Scientist: How does a small helical binder grip a surface where greasy side chains lie among charged and polar ones? That is the problem on this MogA/MoaB family molybdenum cofactor biosynthesis protein from Bacillaceae.

The target sequence is MWKVVVITVSNSVFQRKKPADTAVQIISCLHDCLNLHDGLKDSTISQDCVPDEIETIRETLIQWIDRERADLIITTGGTGLSRDDVTPEATRQVIDRFIPGMAEEMRRMALQTSRRAMLTRGLAGTRGNSLIINLPGSPESALTCLHAIHDQLLHALQVLQEDREQLAKEHKEIW

The starting binder, 72 residues long, is QRFVGFYKQILEAALDYLEKKAGKERLKKYIEILKEKGLDVENKDEMSDEQLKEAIDILIRLDAKYKKEKAQ

The predicted pose of the binder on its target:
């Protein structure tokens, strides 16, 4: 069972000036990647939306990780060079350990169709036993990045889940 | 953070996406399945947030199942 959230980081979506088109496509892809189409799994994919503001993004990430105990947090938007693009800066304040190989592979795949991909600043990393991945805001770019790493998502989540379960078994403390 | 109408906006985006990807006839089948479950997405303004979330989940799962069966 996986608890997943897709967070749209966009002033325009938050202000209801633009629909959350990219999030729907990401969710559809995640159902395939995590084998959620079978009716026997009790996994959830939630959605959220925040403006392009560092403090709000950071607080929302922490709420989903620390309070809601999400296993996978995907953001879409805020990864470019615009002054308002602050998702990586907020993410950096939340994660414990970076996974540079995921960000590298997403960029490598995106570069095959657009050299503008060298300008993207999205991160991947962990906080506790939660996996956090920044995706670009456009549907085509977000799906290209997700497809680049999709085959490793289930394994990564399983490793983090096993570590969480091991820590829970070590529940006795000498205090 | 969720604003009023957030889940309705997501449902509208999902319906538009699936019409483009799966086609009108297949989307009609998904809509009929939802209606049989009490989730009338053609009357989405009358749906609660809980009903909207449920409709979105079922719709995406139905399309994922179809894509898997077609690929076999």

Colleague: The binder's opening loop and first helix lie against target residues including F14, V24 and Q47, while its third helix covers I27, S28 and H31. Every structure and binding effect here is a model's prediction, presumably a reasonable guess, but never a measurement.

Scientist: What does F6Y+K53N do?

Colleague: Computed binding goes up sharply, and this variant becomes the parent sequence. In the first helix, Y6 keeps the phenylalanine's contacts with target Q47, D48 and C49, reaches A20, and hydrogen-bonds to T8. Tyrosine plausibly suits this spot by offering both a ring and a polar tip. In the third helix, K53 had no lasting contact, while N53 grazes target I45 and Q47. Binder Y7 also gains contact with Q47, and binder D57 a hydrogen bond to target H31. Neither edit can take sole credit.

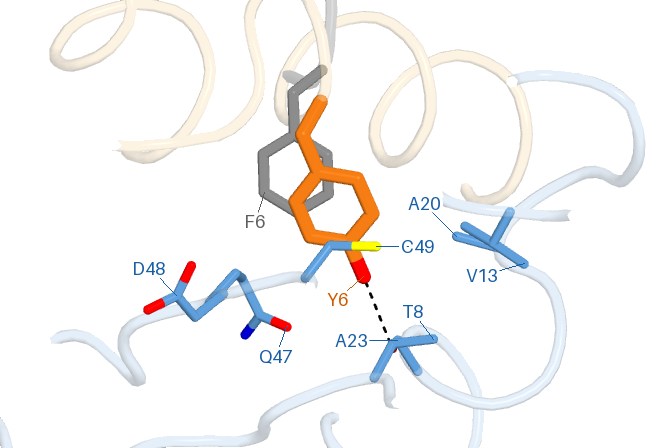
F6Y is shown with the old side chain gray, the new one orange, and target residues, including T8, A20, Q47, D48 and C49, blue. Throughout, dashed lines are the polar contacts of just the one model drawn; some don't hold up in repeat predictions, and the text doesn't count them.

Scientist: And F3R+K21R on that parent?

Colleague: Predicted affinity falls, so both are dropped. F3, in the opening loop, rests against target F14, R16 and C49. R3 loses R16, perhaps because two positive charges make poor neighbors. Binder position 21, in the first helix, has no persistent contact either way. Elsewhere, binder N53 gains a hydrogen bond to target Q47, and binder K68 leaves target H37.

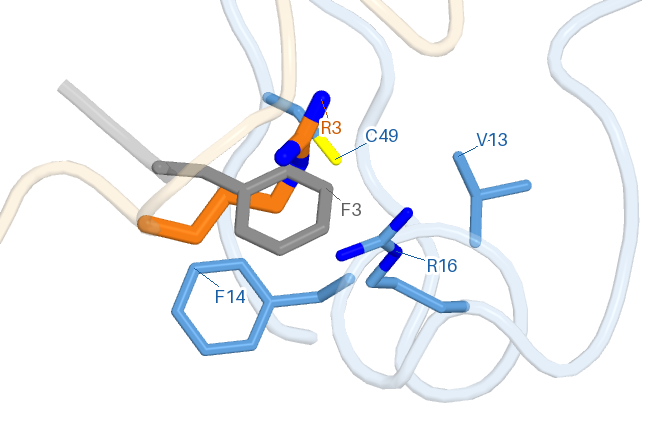
F3R is shown beside target V13, F14, R16 and C49.

Scientist: What about K44L?

Colleague: It is predicted to bind much more weakly, with no reliable placement on the target. K44 sits in a binder loop without lasting target contact, so the contacts don't explain this. The parent keeps its lysine.

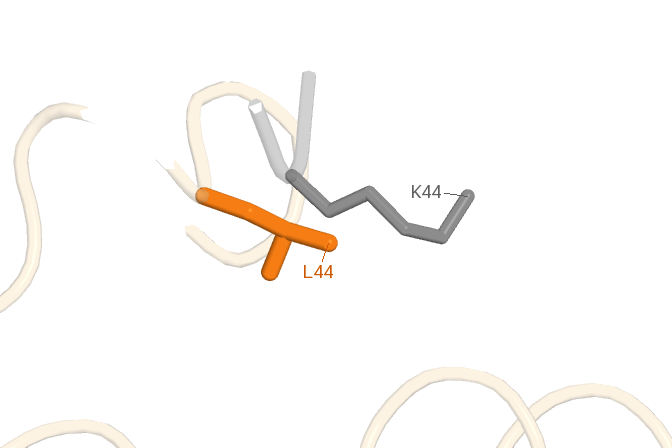
K44L is shown, with no target residue close enough to draw.

Scientist: How does V4Q+R61H fare?

Colleague: Computed binding drops steeply, and the parent stands. Binder V4, in the opening loop, makes a backbone hydrogen bond with target R16. Binder R61, in the third helix, lies against target H31 and L36 and hydrogen-bonds to the backbone of L36 and S43. Histidine may be too short for that, but the variant's placement is uncertain and either edit could be responsible.

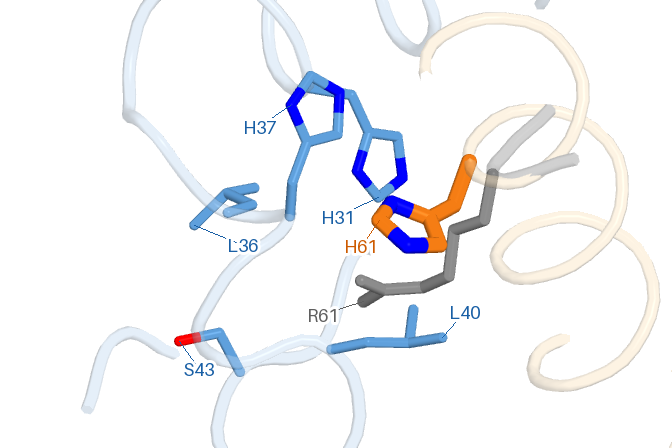
R61H is shown near target H31, L36, H37, L40 and S43.

Scientist: And R61K alone?

Colleague: Predicted affinity falls a long way, again without a dependable bound structure, so R61 stays. Lysine preserves the charge, which suggests that charge is insufficient. Arginine's broad, flat guanidinium group can donate hydrogen bonds in several directions, probably suiting the target's backbone carbonyls at L36 and S43.

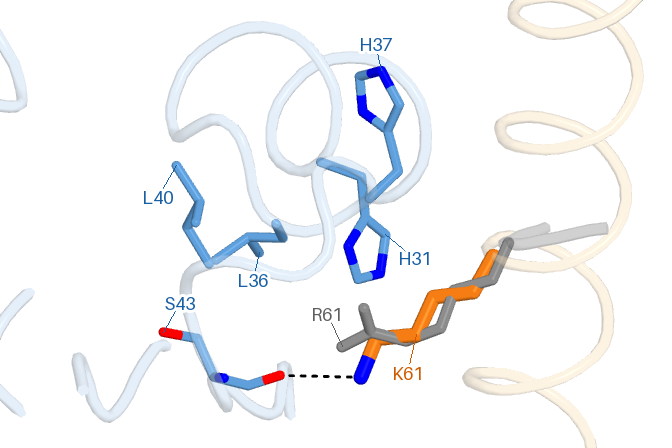
R61K is shown with target H31, L36, H37, L40 and S43.

Scientist: What happens with F3Y+Y6D?

Colleague: The variant is predicted to bind far more weakly and is set aside. Its position on the target is unresolved. Y3 retains a ring where F3 met target F14, R16 and C49, whereas D6 removes the ring that reached target T8 and would put negative charge near D48. I suspect Y6D, though the pair cannot establish that.

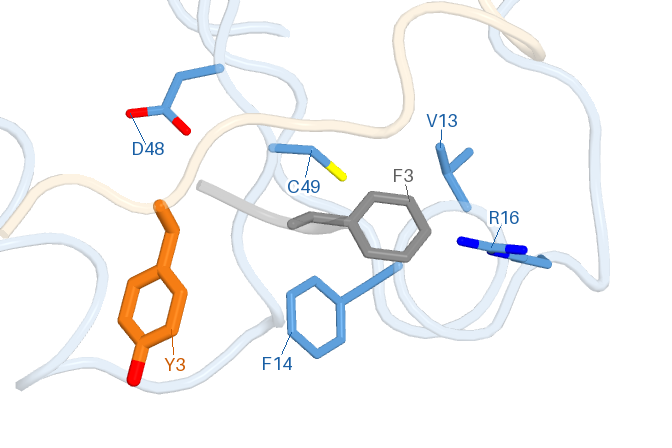
F3Y is shown by target V13, F14, R16, D48 and C49, with the variant laid onto the earlier design's pose.

Scientist: What does I60V give?

Colleague: A large fall in predicted affinity, so it isn't kept. In the third helix, V60 touches the same target residues as I60, namely I27, S28 and H31, while binder K68 loses target H37. Valine is one carbon smaller and may fill the space less well, though the contacts alone hardly explain so large an effect.

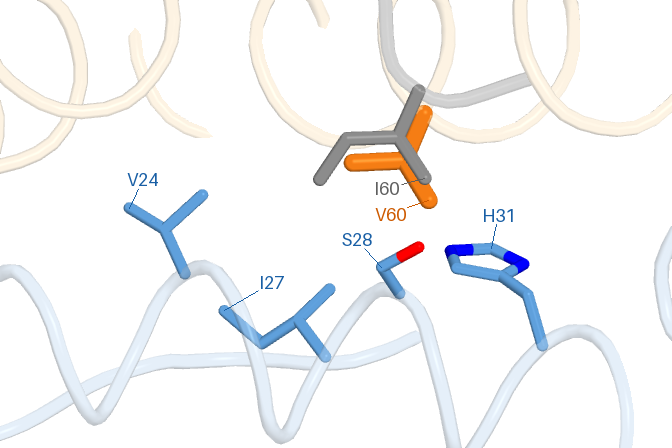
I60V is shown against target V24, I27, S28 and H31.

Scientist: And Y6K+R61L?

Colleague: Computed binding goes down heavily, no trustworthy arrangement emerges, and the parent is unchanged. Lysine gives up the ring beside target Q47 and C49, and leucine's side chain cannot hydrogen-bond to the target backbone at L36 and S43. Either loss might suffice.

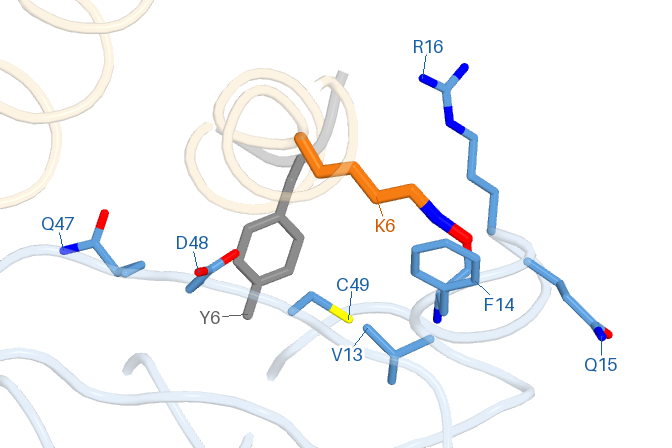
Y6K is shown with nearby target residues, including F14, R16, Q47, D48 and C49.

Scientist: What about R2H+A14R?

Colleague: This pair is predicted to bind much more weakly and is discarded. Binder R2, in the opening loop, only brushes target D48 and W64. Binder A14, in the first helix, sits against target V24, where arginine might be too bulky. With no credible model of the complex, that remains conjecture.

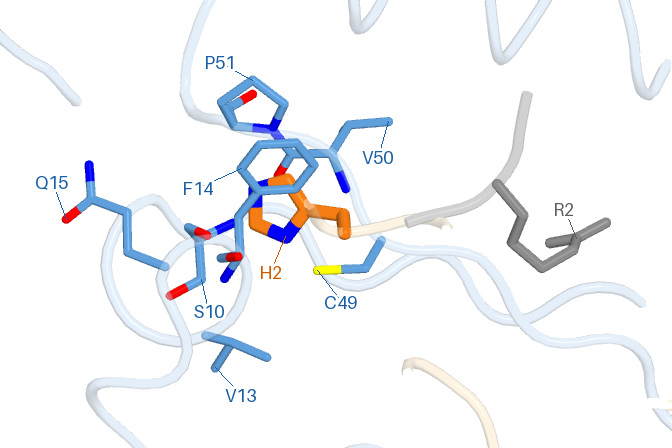
R2H is shown near target V13, F14, C49 and P51, with the variant laid onto the earlier design's pose.

Scientist: How about I60F?

Colleague: Predicted affinity rises greatly, making this the parent sequence. F60 retains target I27, S28 and H31 and extends to V24, while binder A64 gains target H31. The larger, flat ring probably covers this helical face more fully. Binder K68 loses target H37 here too, so that loss is unlikely to explain the valine result.

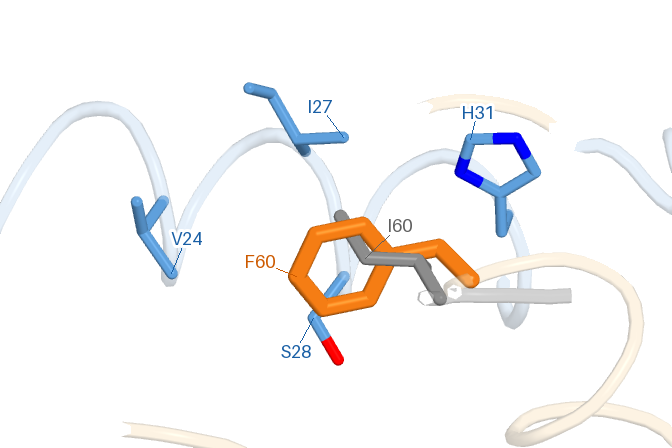
I60F is shown against target V24, I27, S28 and H31.

Scientist: What does F3Y+D57N do there?

Colleague: Computed binding goes up, and both edits are carried forward. Y3 keeps the phenylalanine's contacts with target V13, F14, R16 and C49. In the third helix, N57 preserves the hydrogen bond to target H31, adds one to the backbone of I45, and nestles against both residues. An amide can donate as well as accept, which may explain the gain, although neither edit is isolated. Binder Q9 and A64 pick up target P19 and D32 respectively, while binder A14 leaves target V24.

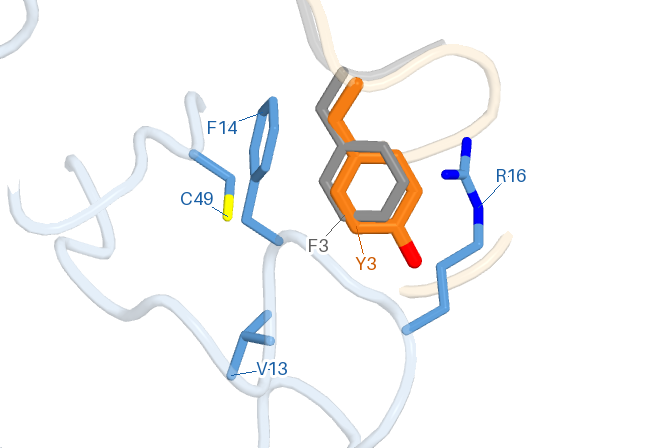
F3Y is shown beside target V13, F14, R16 and C49.

Scientist: And N57E+F60I?

Colleague: Predicted affinity falls sharply, so the parent keeps N57 and F60. E57 still reaches target I45 and its backbone but loses H31. I60 has the same partners as the ring, target I27, S28 and H31, yet binder A64 also loses H31, amid shifts in the opening loop and first helix. A looser hold around that histidine is a plausible cause.

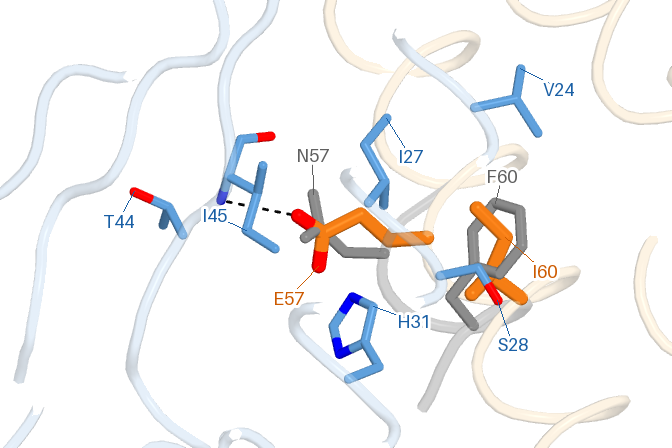
F60I and N57E are shown with target V24, I27, S28, H31, T44 and I45.

Scientist: What about F60L?

Colleague: It is predicted to bind more weakly, and F60 remains. Leucine keeps target I27 and S28 and reaches V24, but lets go of H31, while contacts toward the binder's N-terminus rearrange. Greasiness alone seems insufficient, and an aromatic ring may suit the histidine better.

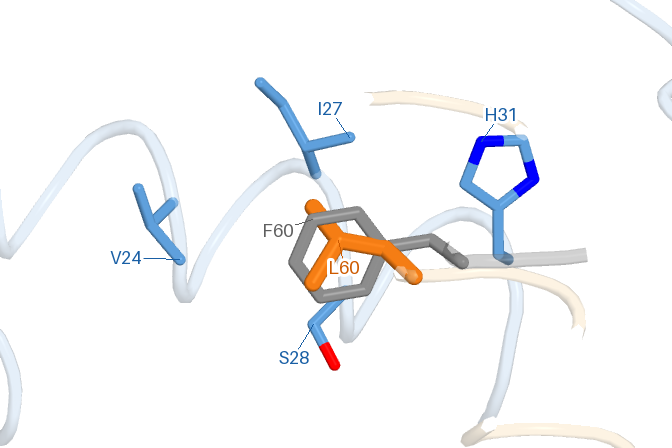
F60L is shown against target V24, I27, S28 and H31.

Scientist: How does Y17L+F60W compare?

Colleague: Computed binding goes down, and neither edit is adopted. In the first helix, Y17 lies across target V24, Q25 and S28, whereas L17 merely skims the first two. W60 keeps the phenylalanine's partners, but binder A64 loses target H31 and D32. The smaller residue at 17, the bulkier ring at 60, or both could be responsible.

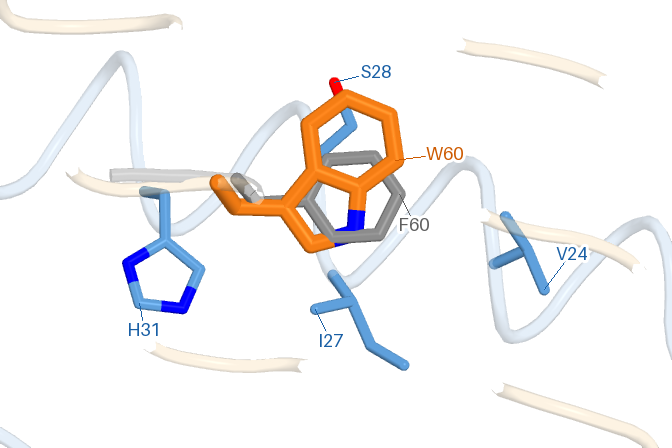
F60W is shown against target V24, I27, S28 and H31.

Scientist: And Y6T+N57L?

Colleague: Predicted affinity falls steeply, with no convincing placement, and the parent stands. Threonine keeps a hydroxyl but probably lacks the reach to target T8. Leucine resembles asparagine in size but cannot make its hydrogen bonds to target H31 and I45. Their effects can't be separated.

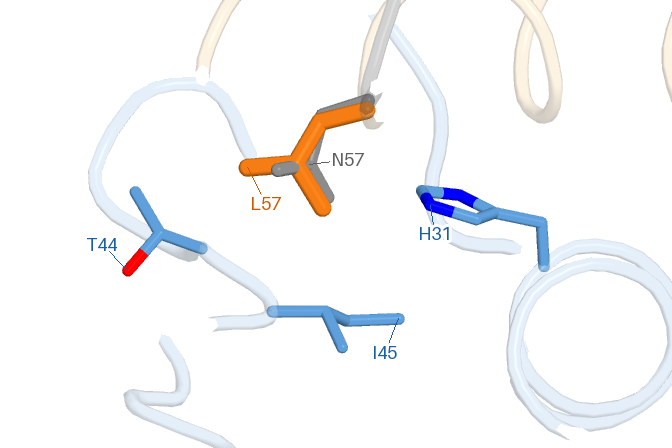
N57L is shown near target H31, T44 and I45, with the variant laid onto the earlier design's pose.

Scientist: Which design comes out best overall?

Colleague: The one carrying F3Y+F6Y+K53N+D57N+I60F. It is predicted to bind far more tightly than the start, with a confidently modelled interface.

Its sequence is QRYVGYYKQILEAALDYLEKKAGKERLKKYIEILKEKGLDVENKDEMSDEQLNEAINILFRLDAKYKKEKAQ

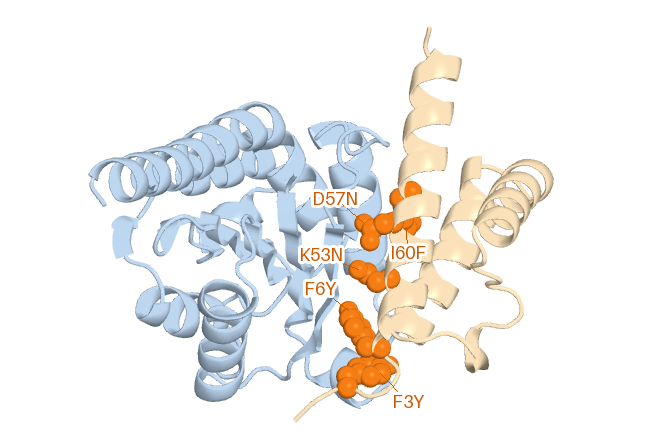
The final complex is shown with the target pale blue, the binder pale orange, and side chains that differ from the start as orange spheres.

Scientist: So what does this target want from a binder?

Colleague: The predictions favor rings for packing, supported by well-placed hydrogen bonds. Single edits give the clearest evidence: phenylalanine at binder position 60, over target I27, S28 and H31, and arginine at 61, reaching the target backbone at S43. Paired edits suggest a ring at binder position 3 beside target F14, tyrosine at 6 reaching target T8, tyrosine at 17 across target V24 and Q25, and asparagine at 57 bridging target H31 and I45. Binder N53 also bonds to that I45 backbone, and binder K67 forms a salt bridge with target D32.

The predictions disfavor aliphatic residues at binder position 60, lysine at 61 and leucine at 44, despite that position's lack of contacts. Less certainly, they argue against charge at 3, 6 or 57, and against giving up the ring at 6 or the amide at 57.